# Substitutions in a helical minibinder against a rhodanese domain

A histidine on a target helix was the landmark of this site on a rhodanese domain-containing protein, offering a ring that can both stack and hydrogen-bond. Facing it was a 70-residue minibinder with two helices.

Target sequence: MIENIPASLWIKQDLSAYQIFDVRTPLEWEEGILPDVQCVALYDNQGLLNAKFLDEFQSKRDESKKLAFICRSGHRSMVAAEMVAEKLGLESINLDGGMLALKGY

Starting binder sequence: NEKTVEERIEDYERMLEMLQFEFRVLVRRFRRELRSGKNRERAERRFRRYSRAIRRRYRITQRLLERELQ

Predicted starting complex, target first:
């Protein structure tokens, strides 16, 4: 199950309990990333899907922590969360509105 | 360590499957937004924008796959 939560609820989470995956492109990461996130691109810089996304996610996954996904606006991270849930059976939270929604906080 | 032709083909096939999956997620989210009854025009604009992007990427990826199969 994936919980799509707003920024107002996201900021209230104990984020230290979560492994947060930023699924934006590498160019977007160069513009700035949140502290303590794992970066695994869903799309490459050319706008094509990363065929190795699940492999890279699994190589970085820390199963001692809960799982969260973020991207710029919340769509790519929801796709990533749904894919991980379907293929790996993992539950997670997704930040609705993405990093853009966090700008108000 | 360049990818082989077969590795590129496998990657493109995976990418097409992932795009089909992305479209299913988009449709599910759109239906959920419509059922909420809130911001219908915003939901429709978002759906159209992402649908166009998914279709464009599908065509590009499909063309890349076809090129390798020649």

All structures and binding effects described here were computed, so however plausible they seem, they remain predictions.

That histidine, H75, shared a helical face with the target's V79, E82, M83 and E86, beside a loop bearing Y43, L49 and A51. The binder's first helix lay across both regions, while its second contributed Y50 and R57. Each round modified the baseline, the best design up to that point.

## Round 1: R14→N/Q20→E

Predicted affinity fell sharply with R14→N/Q20→E. In the first helix, N14 kept the arginine's contact with target A51 and added a hydrogen bond to its backbone. Position 20 had no lasting target contact in either form, and binder E17 and R24 gained salt bridges to target K87 and E86. These contacts did not explain the decline.

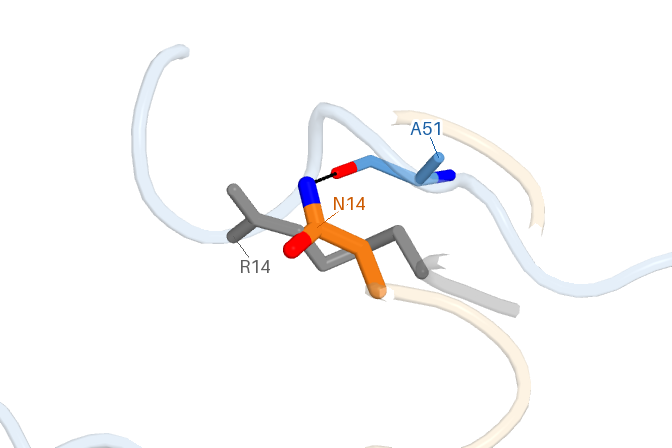
R14→N beside target A51, with the old side chain gray, the new one orange and the target's residues blue. In every panel, a dashed line is a polar contact in that particular model; the text goes by what most predictions agree on, which may be fewer bonds.

## Round 2: F21→R/Y50→S

F21→R/Y50→S was expected to hurt badly, and the variant could not be placed reliably. Binder F21 had rested against target E82, M83 and E86, while Y50 had touched H75 and hydrogen-bonded to S73. Losing both aromatic rings probably removed useful nonpolar surface, though neither could be blamed alone.

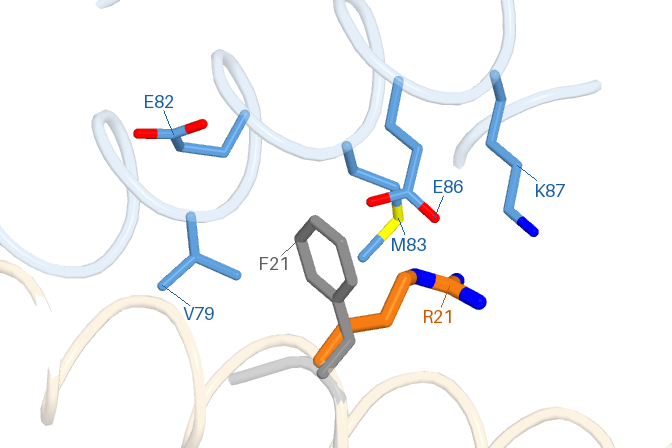
F21→R overlaid on the earlier pose, near target E82, M83 and E86.

## Round 3: V25→F/L26→H/R29→K/L64→I

Computed binding went far down with V25→F/L26→H/R29→K/L64→I, leaving no dependable pose. Binder V25 had sat against target V79 and E82, L26 against H75, and R29 had paired with D96. L64 had only grazed target L48. A phenyl ring may have been too bulky for the valine's place, but other causes were possible.

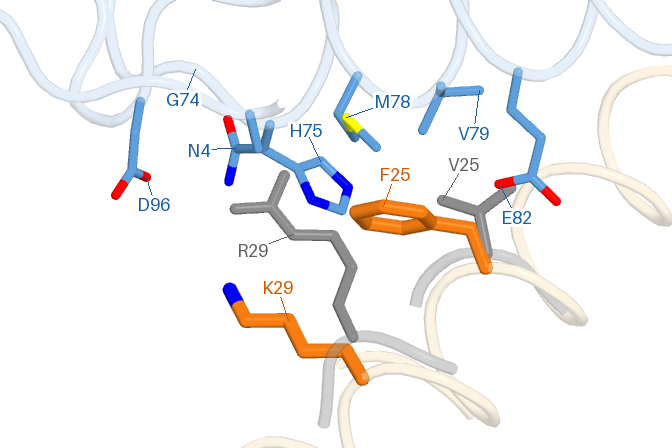
V25→F and R29→K, with target H75, V79, E82 and D96.

## Round 4: R14→N/E22→D

R14→N/E22→D left predicted affinity about level, and the starting design remained the baseline. The shorter D22 preserved hydrogen bonds to target Y43 and H75 and contact with V79, but no longer lay against Y43. N14 again bonded to the target's A51 backbone, and the bridges from binder E17 and R24 reappeared. Since round 1 shared R14→N, its loss seemed to depend on the accompanying substitution.

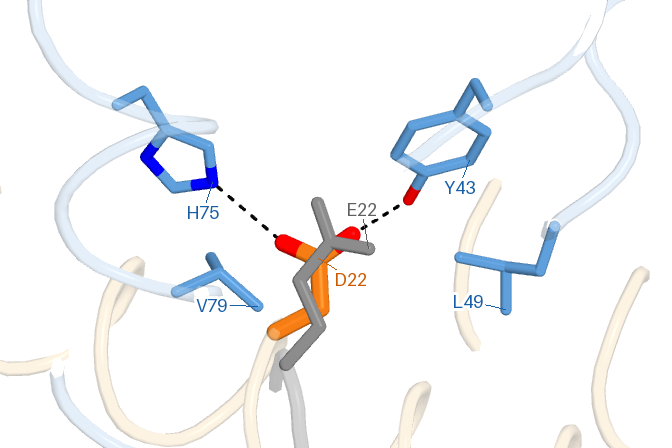
E22→D among target Y43, L49, H75 and V79.

## Round 5: E22→D/R29→F

Predicted binding was much weaker for E22→D/R29→F. The binder adopted a different pose, in which D22 left target Y43 and H75 for salt bridges with R72 and R76, close to the like charge of target E28. F29 met target H75 and V79 in place of the arginine's bridge to D96. The rearrangement made either side chain hard to judge.

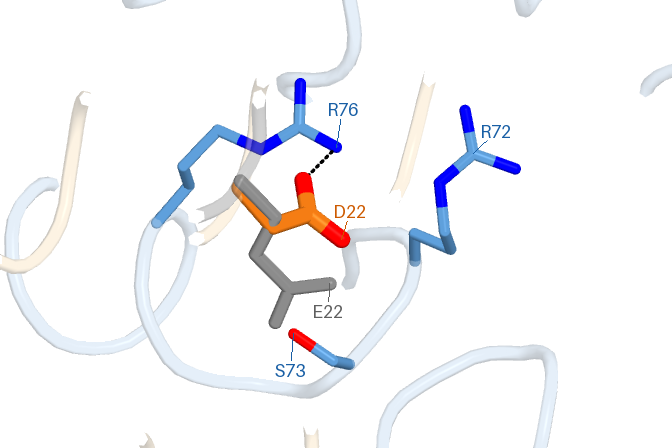
E22→D near target R72, S73 and R76, with the old binder overlaid on the new pose.

## Round 6: E22→D/L26→T

With E22→D/L26→T, predicted affinity rose greatly, and this became the baseline. D22 held the hydrogen bonds to target Y43 and H75, while T26 only brushed H75, which leucine had pressed against. Binder E17 and R24 bridged to target K87 and E86, although binder R57 lost contact with Y43.

Those bridges had also appeared without any predicted gain, so they were not a sufficient explanation. Shorter side chains at both positions may have let the helix settle better around the histidine, but neither substitution was tested alone.

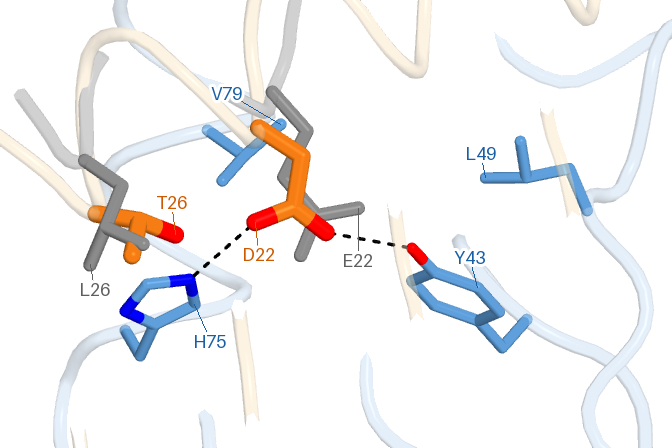
E22→D and L26→T, with target Y43, L49, H75 and V79.

## Round 7: L19→I/V25→M/R32→L/R57→Y

L19→I/V25→M/R32→L/R57→Y sent computed binding steeply down, with no trustworthy pose. In the baseline, L19 touched target L49, and V25 nestled among H75, M78, V79 and E82. Binder R32 paired with target D96, and R57 hydrogen-bonded to the G47 backbone. Crowding at position 25 and the loss of the arginines were both plausible causes.

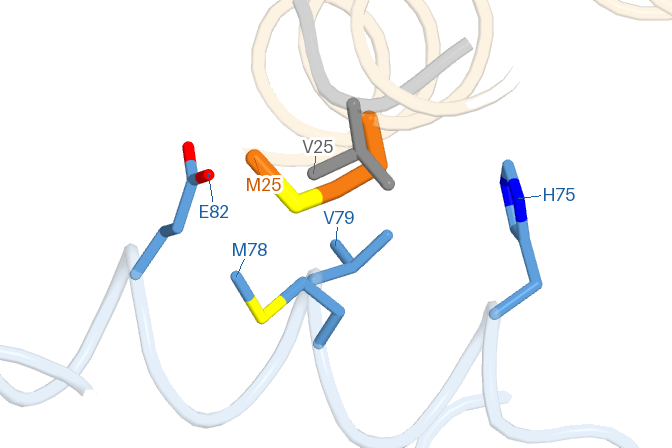
V25→M overlaid on the earlier pose, among target H75, M78, V79 and E82.

## Round 8: E2→N/E17→D/R29→F/E33→D

Predicted binding was stronger with E2→N/E17→D/R29→F/E33→D, and all four were carried into the baseline. F29 traded the arginine's hydrogen bond to target H75 for packing against H75 and M78. D17 kept the bridge to target K87, binder F21 gained contact with that lysine, and binder R57 returned to target Y43. Positions 2 and 33 stayed clear of the target.

The ring's nonpolar contact was a likely contributor, though unproven. R29→F had fared poorly in round 5, where L26 was still present, suggesting that its value depended on its surroundings.

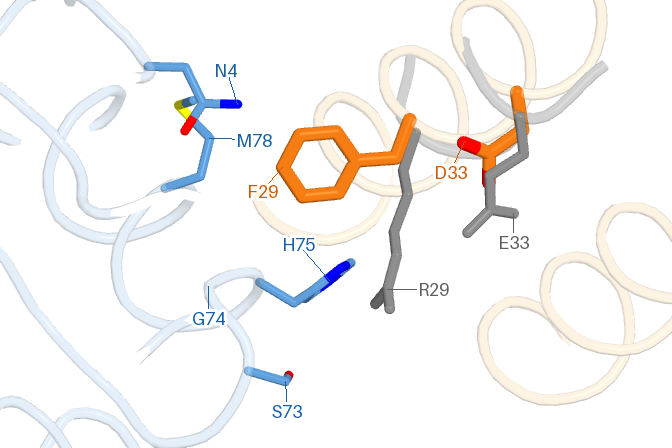
R29→F and E33→D, with target G74, H75 and M78.

## Round 9: T26→V/R46→Q

Predicted affinity was lower after T26→V/R46→Q. Valine, shaped like threonine but lacking its hydroxyl, made fuller contact with target H75, while Q46 in the second helix lost the arginine's faint touch on that residue. Binder R28 also reached target M78. More nonpolar contact brought no predicted benefit here, perhaps because the histidine's surroundings suited a small polar neighbor.

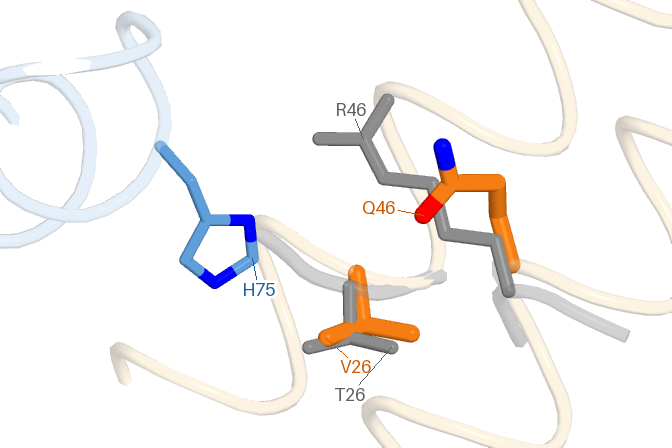
T26→V and R46→Q around target H75.

## Round 10: F21→Q/R28→A/F29→V/R46→N

A large drop in computed binding followed F21→Q/R28→A/F29→V/R46→N, and the pose became uncertain. The substitutions removed the rings covering target M83 and M78, along with binder R28's salt bridge to target E82. Binder R46 had been marginal to the interface, so the other losses seemed likelier to matter.

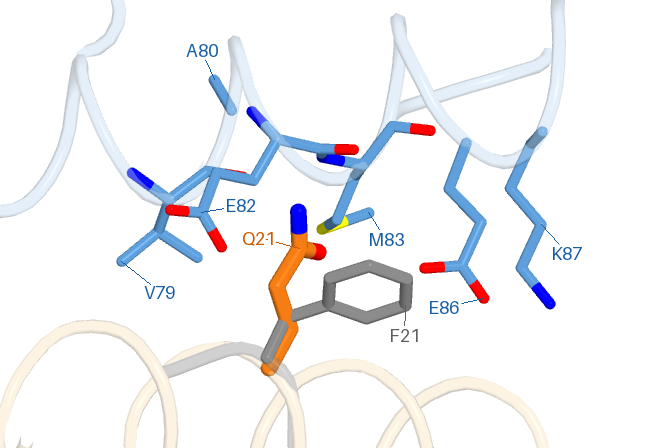
F21→Q overlaid on the earlier pose, near target E82, M83, E86 and K87.

## Round 11: M18→W/F29→W

M18→W/F29→W was expected to hurt considerably. W18 kept target L49 and M83 but exchanged N50 for L54. W29 left target H75, stayed on M78, reached I2 and N4, and hydrogen-bonded to E82. Despite new polar contacts elsewhere, binder D11 and R14 lost their bridges to target K52 and D55. The bulky indoles may have levered that end of the helix away.

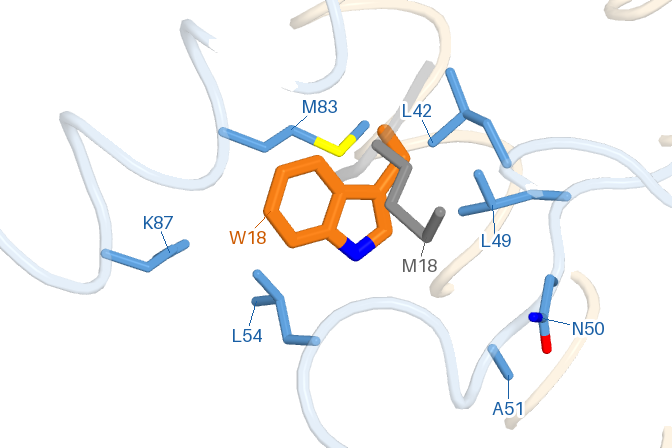
M18→W among target L49, N50, L54 and M83.

## Round 12: M18→H/R24→F/F29→W/R46→H

For M18→H/R24→F/F29→W/R46→H, predicted affinity was far lower. The pose shifted: H18 left the methionine's place by target L49 and M83 to hydrogen-bond with Y43 and H75, and W29 moved to target A101. F24 and H46 had no stable target contacts, and the bridges to target E86, K52 and D55 disappeared. The new bonds apparently could not repay this displacement.

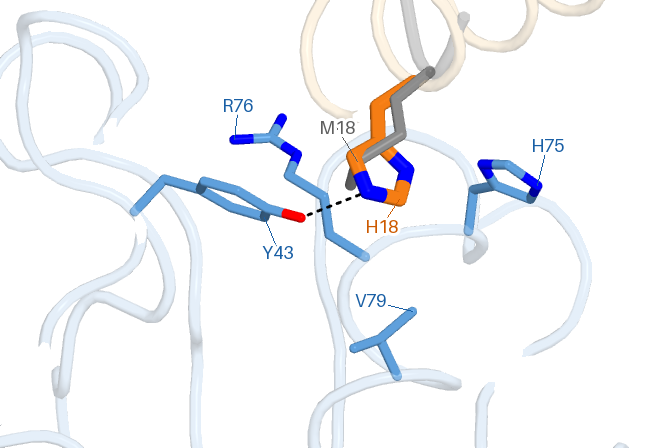
M18→H near target Y43, H75 and R76, with the old binder overlaid on the new pose.

## Round 13: L19→F/F29→I

Computed binding went down with L19→F/F29→I. F19 touched target L49 just as leucine had, whereas I29 retained target H75 but lost M78. Isoleucine probably could not span both as the flat ring did, although a cost from F19 could not be excluded.

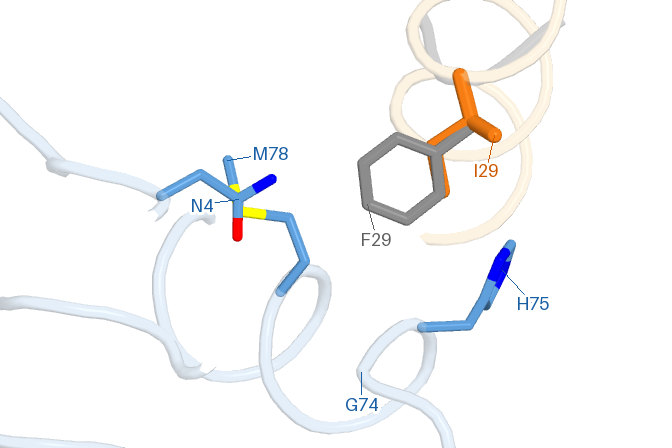
F29→I beside target H75 and M78.

## Round 14: R14→V/Y50→H

Predicted binding was essentially unchanged by R14→V/Y50→H, which was not carried forward. V14 kept contact with target A51 while giving up the bridge to D55, and H50 lay against target H75 as tyrosine had. This suggested that the peripheral bridge was dispensable and that another ring could serve at position 50.

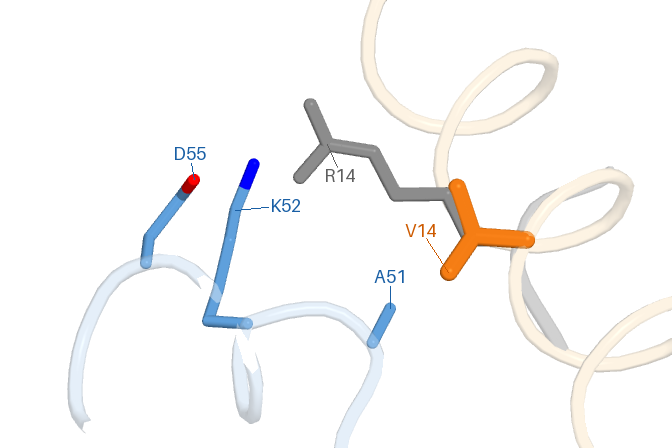
R14→V near target A51, K52 and D55.

## Round 15: D17→V/R24→N

D17→V/R24→N lowered predicted affinity. The binder's salt bridges to target K87 and E86 gave way to glancing contacts, V17 with K87 and N24 with E82. These neighboring, oppositely charged target residues seemed to favor complementary partners, though the separate worth of each bridge was unresolved.

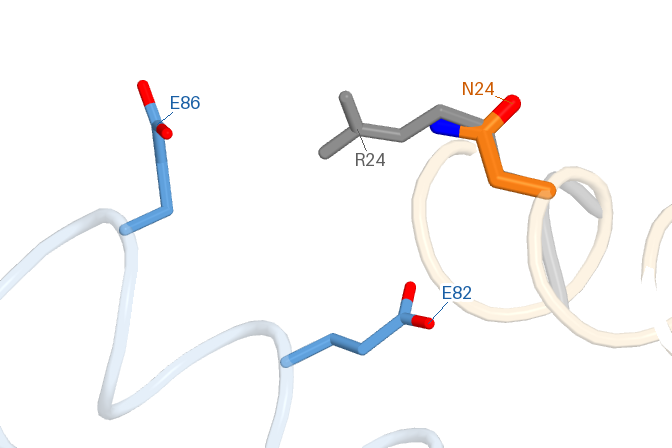
R24→N near target E82 and E86.

## Round 16: K3→M/M18→H/R28→G/R57→V

Predicted affinity fell a long way with K3→M/M18→H/R28→G/R57→V, and no credible pose emerged. Binder K3, in a loop, had not engaged the target. M18, however, had fitted against target L49, N50 and M83, R28 had paired with E82, and R57 had held Y43 and the G47 backbone. Besides disturbing these contacts, the variant introduced a glycine that may have loosened the helix.

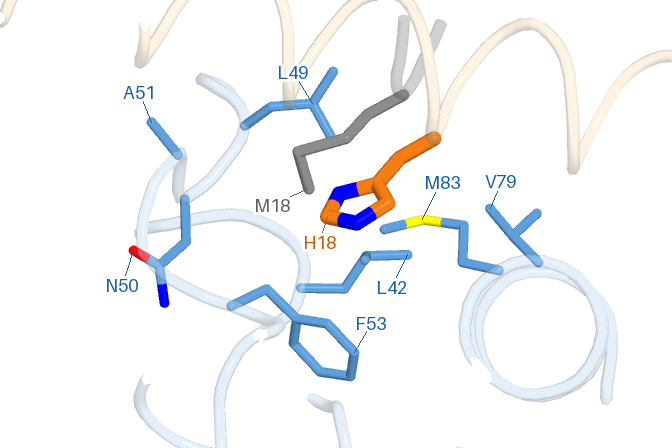
M18→H overlaid on the earlier pose, among target L49, N50 and M83.

## Round 17: F21→Y/D22→Q

F21→Y/D22→Q made predicted binding much weaker. Y21 kept the phenylalanine's contacts and added a hydrogen bond to target E86. Q22 still bonded to target Y43 but lost H75 and V79. Binder V25 and Y50 also let go of H75, and M15 of target L49. Replacing the short acid may have unseated the area around the histidine, though the tyrosine could have contributed.

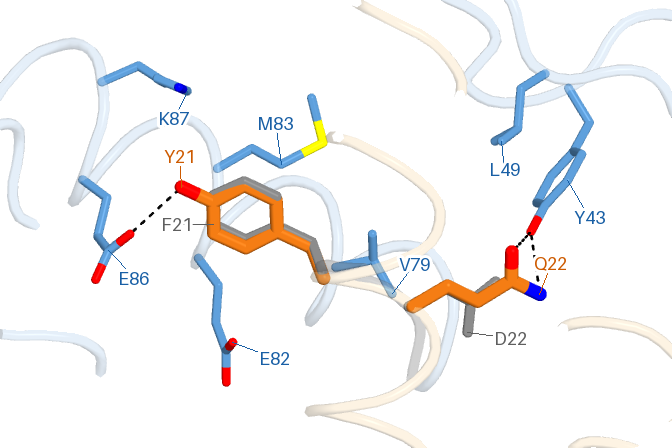
F21→Y and D22→Q, with target Y43, V79, M83 and E86.

## Round 18: F21→Y/R28→E

Computed binding dropped heavily with F21→Y/R28→E, and the placement was unreliable. Binder R28 had paired with target E82, so glutamate would probably have turned attraction into repulsion. Y21 added a hydroxyl to the ring that had covered target M83; it appeared in this round and the preceding one, but never alone.

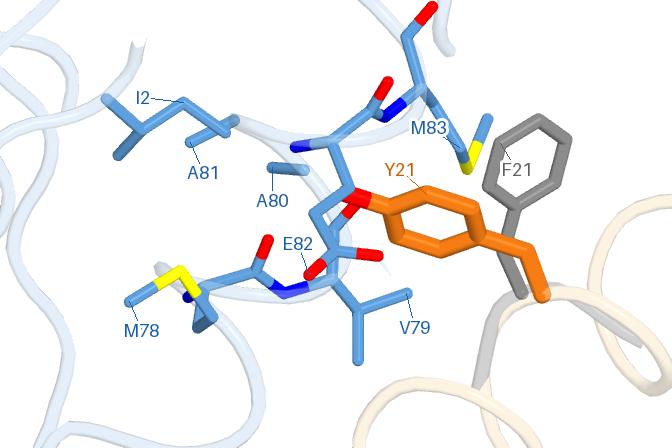
F21→Y overlaid on the earlier pose, near target V79, E82 and M83.

## The resulting design

The best design overall came from round 8 and carried E2→N/E17→D/E22→D/L26→T/R29→F/E33→D. Its predicted binding was much stronger than the start's, and its interface was modelled with confidence.

Final binder sequence: NNKTVEERIEDYERMLDMLQFDFRVTVRFFRRDLRSGKNRERAERRFRRYSRAIRRRYRITQRLLERELQ

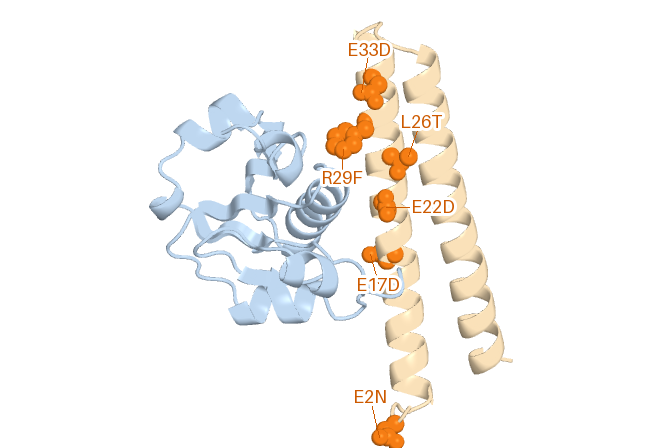
The whole final complex, with the target pale blue, the binder pale orange and side chains differing from the start as orange spheres.

## What the predictions favored

Around target H75, the predictions favored a short acid at binder position 22, hydrogen-bonding to both H75 and Y43, together with a small polar threonine at 26. In that setting, phenylalanine at 29 spanned H75 and M78, and either tyrosine or histidine served at 50.

The nonpolar center was carried by binder M18, F21 and V25 against target L49, M83 and V79, with binder M15 and L19 also covering the loop. Every variant replacing M18, F21 or V25 had much weaker predicted binding, although each carried other substitutions too.

At the rim, the favored design matched charges: an acid at binder 17 for target K87, and arginines at 24, 28 and 32 for target E86, E82 and D96. Binder R57 held the target's G47 backbone, while position 14 appeared more tolerant.

The predictions argued against extra bulk at binder 18 and 25, tryptophan or small branched residues at 29, glutamine at 22, and an acid facing target E82. Added hydrogen bonds did not ensure higher predicted affinity, particularly when the helix lost contacts elsewhere along the site.